Target, the HicA toxin of a bacterial toxin-antitoxin system: MVSTKHKKIYDKIFKDPITPIDWPKIESMLVALGAEVEETKGSGVSFFLNNVQANFHRPHPGNEAKRYVVKKLREFLTAAQVRFDSDDGGN

Starting design, a 93-residue minibinder: SERRRLKEKFLSLVDEAEEAVENGEDPEPFLKAMVEALEEMKKELELSEEDINELDSMIQDIEIQMEFIPPGEPKEDALEFLRDKREQMEEFN

Predicted starting complex, target first:
Amino acid sequence: MVSTKHKKIYDKIFKDPITPIDWPKIESMLVALGAEVEETKGSGVSFFLNNVQANFHRPHPGNEAKRYVVKKLREFLTAAQVRFDSDDGGN
Amino acid sequence: SERRRLKEKFLSLVDEAEEAVENGEDPEPFLKAMVEALEEMKKELELSEEDINELDSMIQDIEIQMEFIPPGEPKEDALEFLRDKREQMEEFN
Repeated sequence: MVSTKHKKIYDKIFKDPITPIDWPKIESMLVALGAEVEETKGSGVSFFLNNVQANFHRPHPGNEAKRYVVKKLREFLTAAQVRFDSDDGGN
Repeated sequence: SERRRLKEKFLSLVDEAEEAVENGEDPEPFLKAMVEALEEMKKELELSEEDINELDSMIQDIEIQMEFIPPGEPKEDALEFLRDKREQMEEFN
């Protein structure tokens, strides 16, 4: 289920200037939004949401998605038409 | 093998991009060449859909990274990006 914590991560992804974001929190948000997750080679992971697919590699070392990853997430969420409206189930 | 040759070509370009970054030079020509090398791999090799998707993902990453390089991208972040792409290619079968 989507929560206030997930909305905060979403807002961070779309906030300028782009800053690194904790990857496990991003992944938790994507799963809560209903994304299907497929593990791929190495640290690879694919997300499928609303007929849109994006492929990522989990950060290594550390846990932070770097700026280019955050930009890629913006493109993915935009293409998947994800929104957190004020009345969206508490998120 | 053709696969090994093309992987080595990509990795050599990563080395050149790293050297440009270390020297304070513009790595963009090498990043563009890296994209071209990945496109060559897609055209020349018999790849599974999963492998094609991986190469396309790497191309997208490099194209996005080129948006950050001039100006303001810290040297350390640029080098970390390049290390990550080297590791991904080394894991690519």

The site on HicA includes a helix bearing R67, Y68, K71, K72 and E75, strand residues such as N55 and H57, and nearby loops. The binder meets it mainly through helices 3 and 4. Nothing here was measured: all structures and effects on binding come from computation. Each step modifies the current lead, the best design so far.

## Step 1: E50H, D84L, K85F

This combination is predicted to bind worse than the start. L84 rests against the target's H57, but H50 and F85 find no lasting partner. Binder N53 gains a hydrogen bond to the target's N55, while binder S57 loses its bond to that residue's backbone.

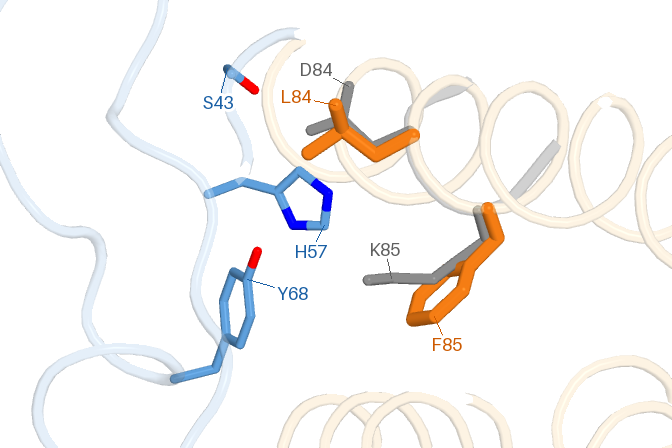
D84L and K85F near target S43, H57 and Y68, with old side chains gray, new ones orange and target residues blue. Throughout, dashed lines are the polar contacts of just the one model drawn; only those that persist from model to model count as bonds in the text.

## Step 2: E54D, D61G

The calculation strongly disfavors this pair, and the binder cannot be placed reliably. In the lead, E54 hydrogen-bonds to the target's H57, while D61 lies against target Y68 and forms a salt bridge with K72. Aspartate shortens the first side chain; glycine removes the second and may loosen the helix.

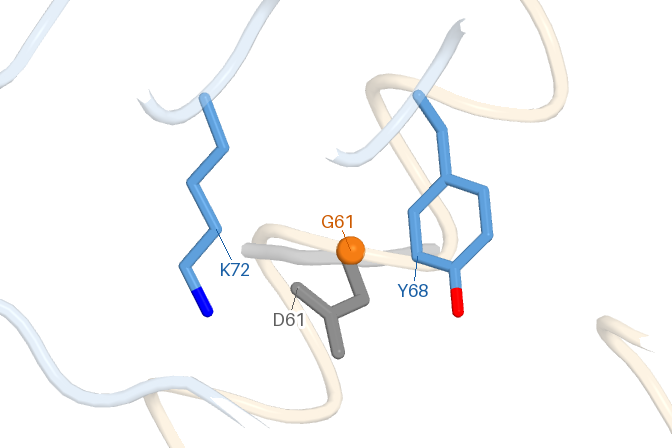
D61G with target Y68 and K72.

## Step 3: E54D, D61I, F68V

The variant falls far behind in the prediction, again with an uncertain binding position. Isoleucine cannot pair with the target's K72, and valine has much less reach than F68, which touches target I18, R67, Y68 and K71. E54D recurs from step 2 but is never tested alone.

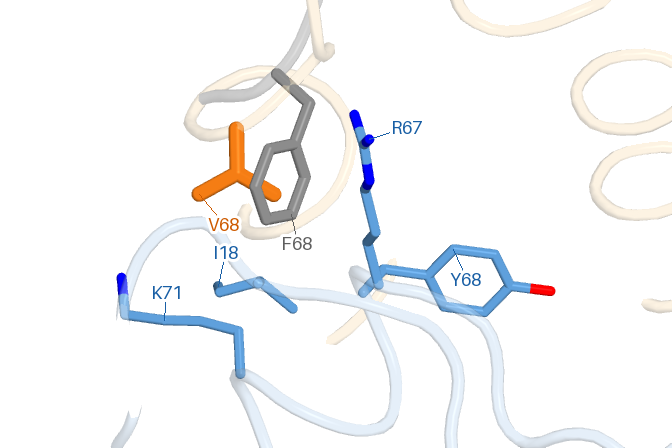
F68V with target I18, R67, Y68 and K71.

## Step 4: Q60H, E67K, R83L

These substitutions are predicted to bind far more weakly. H60 preserves glutamine's contacts with target K72 and E75. However, E67K trades a salt bridge with target K71 for a like charge, and R83L gives up a hydrogen bond to the target's H60 backbone. These losses plausibly outweigh new contacts elsewhere.

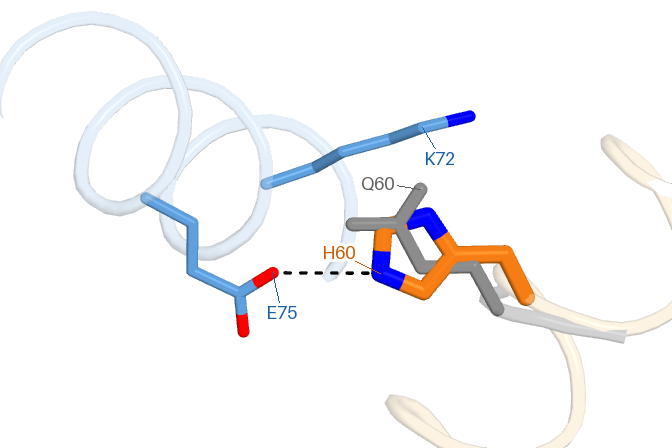
Q60H with target K72 and E75.

## Step 5: S57Y, Q65W, Q88H

By the score, this design is far inferior, and its placement is unreliable. In the lead, little S57 hydrogen-bonds to the target's N55 backbone and K72. Tyrosine may not fit there, though tryptophan near target Y68 or histidine near target H57 could also be responsible.

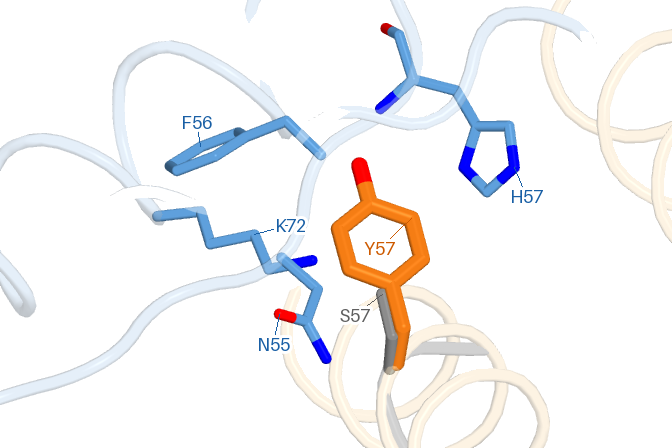
S57Y, laid onto the earlier design's pose, with target N55, F56, H57 and K72.

## Step 6: E54M, I64S, F68L

The variant comes out behind in the prediction. Methionine forfeits the hydrogen bond to target H57. S64 bonds to the target's Y68 backbone but loses isoleucine's contact with K71 and K72, while L68 no longer reaches target I18 or K71. Smaller side chains probably cover this helix less well.

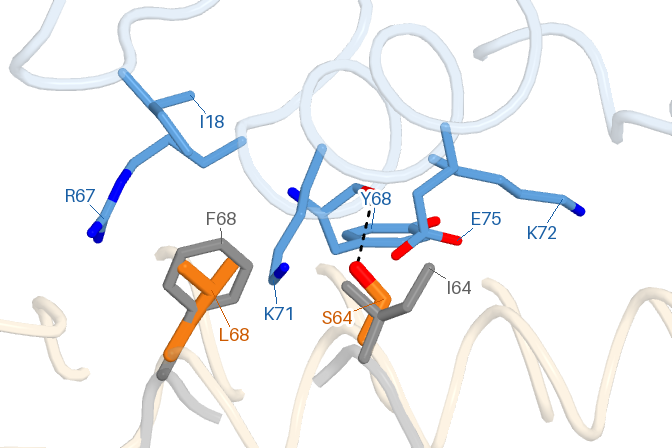
F68L and I64S with target I18, R67, Y68, K71, K72 and E75.

## Step 7: N53R, Q65M

This pair is predicted to bind more tightly and becomes the current lead. R53, like the asparagine before it, only grazes target Q53 and N55. M65 settles against the target's Y68, which glutamine merely brushed. Flexible, nonpolar methionine suits an aromatic ring, making it the likelier contributor, although neither substitution is isolated.

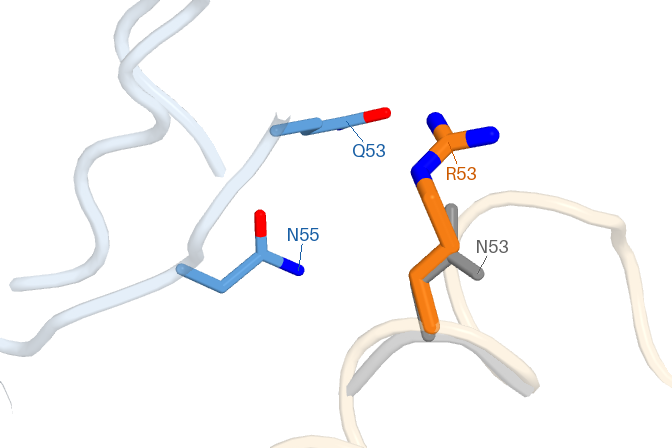
N53R with target Q53 and N55.

## Step 8: E8R, D15E, D61N

The calculation heavily disfavors this set. Binder positions 8 and 15 lie in helix 1, away from direct contact. N61 stays against target Y68, but its link to K72 changes from a salt bridge to a hydrogen bond, a modest difference for so large a drop.

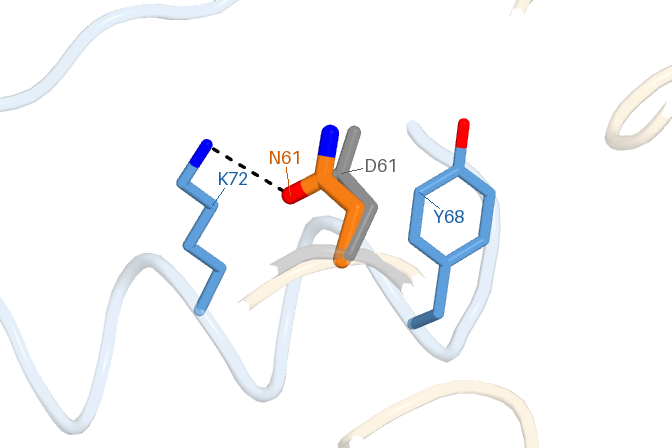
D61N with target Y68 and K72.

## Step 9: D15E, D61N, A78K

Here the design is predicted to bind much worse. N61 makes the same exchange at target K72, and neither E15 nor K78 engages the target. The shared D15E and D61N are both suspects.

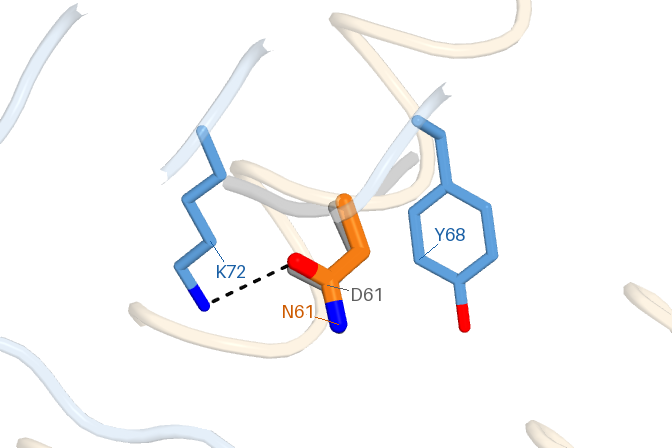
D61N beside target Y68 and K72.

## Step 10: D61N, A78K, K85M

This trio comes out ahead in the prediction, and all of it enters the lead. N61 again hydrogen-bonds to target K72, and K78 has no partner. M85 gives up lysine's hydrogen bond to target Y68, and binder F68 also loses touch with that ring, so contacts do not explain the gain. The salt bridge at 61 is evidently dispensable here. Compared with step 9, omitting D15E, adding K85M, or both could account for the reversal.

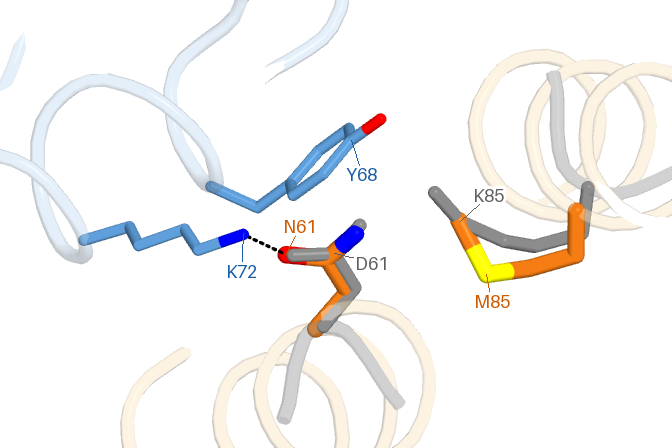
D61N and K85M with target Y68 and K72.

## Step 11: E73Y, D77G, E80N

The result is far inferior by the score, with no dependable binding arrangement. In the lead, E73 and D77 form salt bridges with the target's R67, and E80 leans on its K66. Stripping these acids probably spoils the match to a positively charged surface.

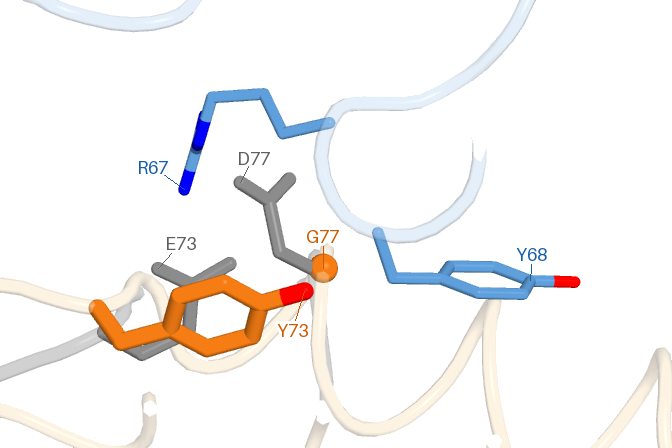
E73Y and D77G, laid onto the earlier design's pose, with target R67 and Y68.

## Step 12: R53A, F68Y, R83L

Predicted binding is weaker with these substitutions. A53 loses contact with target Q53, though its backbone bonds to N55. Tyrosine at 68 touches target K71 as phenylalanine did, and L83 removes a positive charge near target K66. The contacts offer no clear cause.

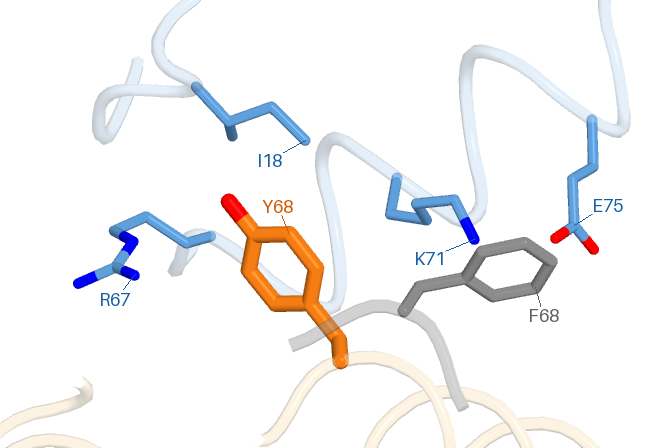
F68Y with target I18, R67, K71 and E75.

## Step 13: E50S, Q88T

The pair lands far behind in the prediction. S50 loses a faint contact with target T40 and K41. T88 hydrogen-bonds to the target's H57, but binder E54 stops doing so, and binder N61 leaves target Y68. A new bond may simply displace an existing one.

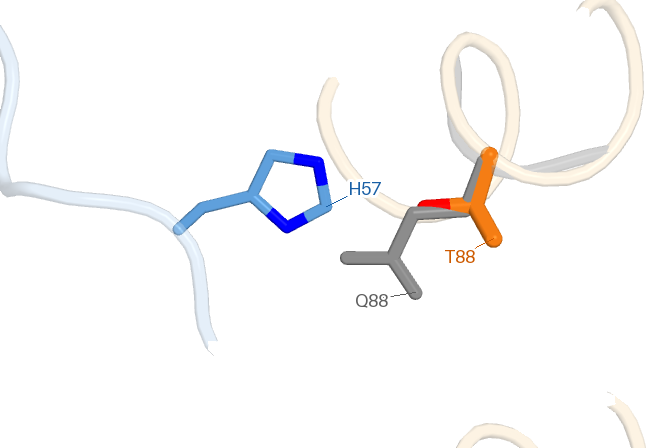
Q88T with target H57, the old binder laid onto the new pose.

## Step 14: S57A, E80R

This variant is strongly disfavored by the calculation. Alanine still touches target N55 but lacks the hydroxyl that bonded to its backbone and to K72. Binder Q60 also loses its bond to target E75. R80 remains against target K66 despite the like charge.

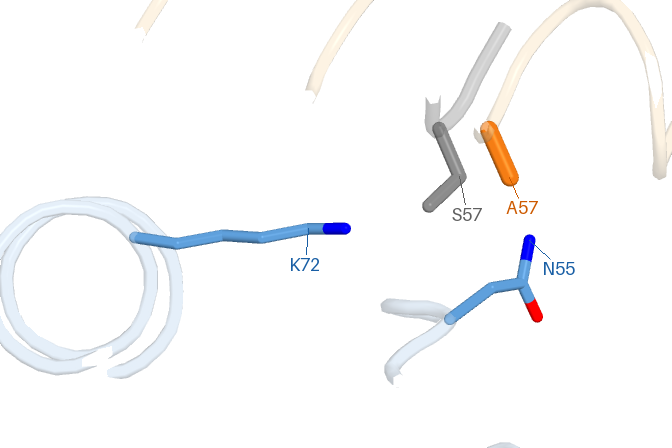
S57A with target N55 and K72.

## Step 15: F68M, P70K, P74A

The design is predicted to bind better and takes over as the current lead. Where F68 had come to touch only target K71, M68 reaches R67 and Y68 as well. Binder D84 gains contact with target K66, and binder M85 with Y68. K70 and A74 make no lasting contact, but replacing prolines may let the backbone adjust, so methionine cannot take sole credit.

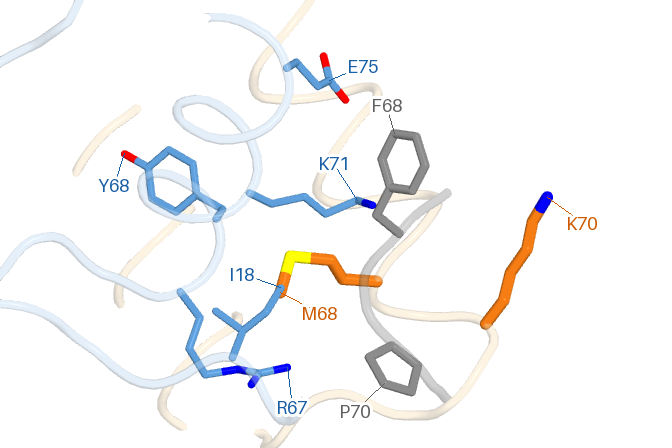
F68M and P70K with target I18, R67, Y68, K71 and E75.

## Step 16: Q60Y, E73A, F81V

Much weaker binding is predicted for this set. Y60 retains the contacts with target K72 and E75, and the smaller V81 still meets target Y68. A73 loses the salt bridge to target R67, and binder M68 pulls away from R67 and Y68, suggesting that this end of the interface loosens.

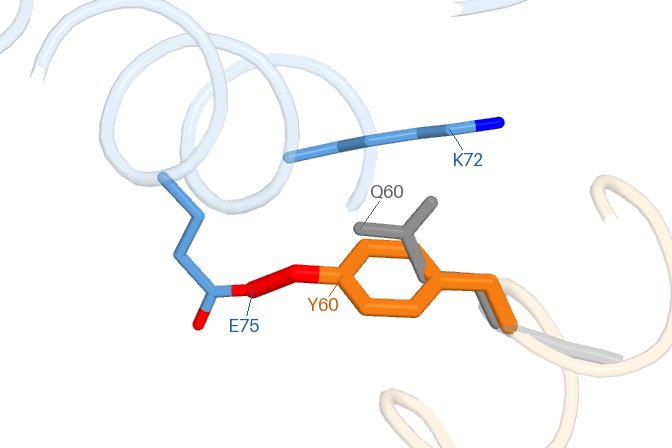
Q60Y with target K72 and E75.

## Step 17: R53H, M68D, E91S

The variant is inferior by the score. H53 rests against target Q53, while S91 loses a hydrogen bond to the target's S43 backbone. D68 forms salt bridges with target R67 and K71 but leaves Y68, and binder E73 loses its own bridge to R67. The added acid may compete for an existing partner while sacrificing nonpolar contact.

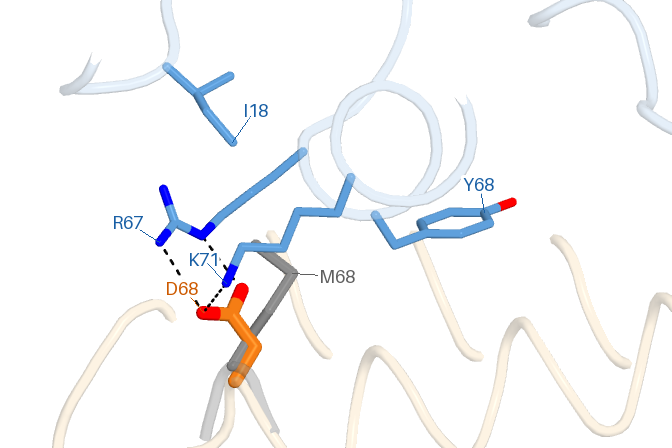
M68D with target I18, R67, Y68 and K71.

## Step 18: E80R, Q88E

The prediction is essentially unchanged, so the lead stays. R80 and E88 keep their predecessors' contacts with target K66 and H57, respectively, although binder M85 and E91 lose theirs. Tolerance of E80R here points to S57A as the likelier problem in step 14, though the backgrounds differ.

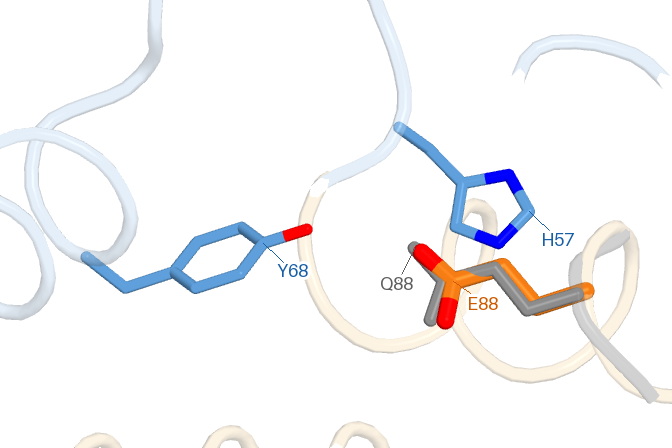
Q88E with target H57 and Y68.

## What the predictions favor

The best design combines steps 7, 10 and 15. It is predicted to bind far better than the start, with a confidently modelled interface.

Final design: SERRRLKEKFLSLVDEAEEAVENGEDPEPFLKAMVEALEEMKKELELSEEDIRELDSMIQNIEIMMEMIKPGEAKEDKLEFLRDMREQMEEFN

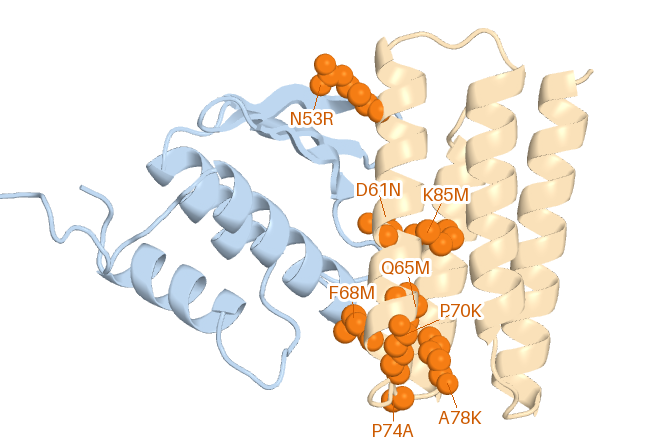
The final complex, with the target pale blue, the binder pale orange and side chains that differ from the start as orange spheres.

Since substitutions always came in groups, these preferences are inferences. The predictions favor nonpolar cover around the target's Y68 and the long side chains beside it, supplied by binder I64, M68, F81 and M85. They also favor well-placed acids: binder E73 facing target R67, E67 facing K71, and D84 facing K66.

Polar side chains hold the rest. Binder S57 offers a small hydroxyl to the target's N55 backbone and K72, while position 61 can meet K72 with asparagine or aspartate. Binder Q60 bonds to target E75, and E54 and Q88 attend target H57.

Avoid removing the acids near target R67, facing target K71 with another positive charge, replacing binder S57 or E54, or shrinking the nonpolar side chains at binder positions 64 and 68. Variants with such changes all fared worse in the predictions, even when they gained new hydrogen bonds or salt bridges.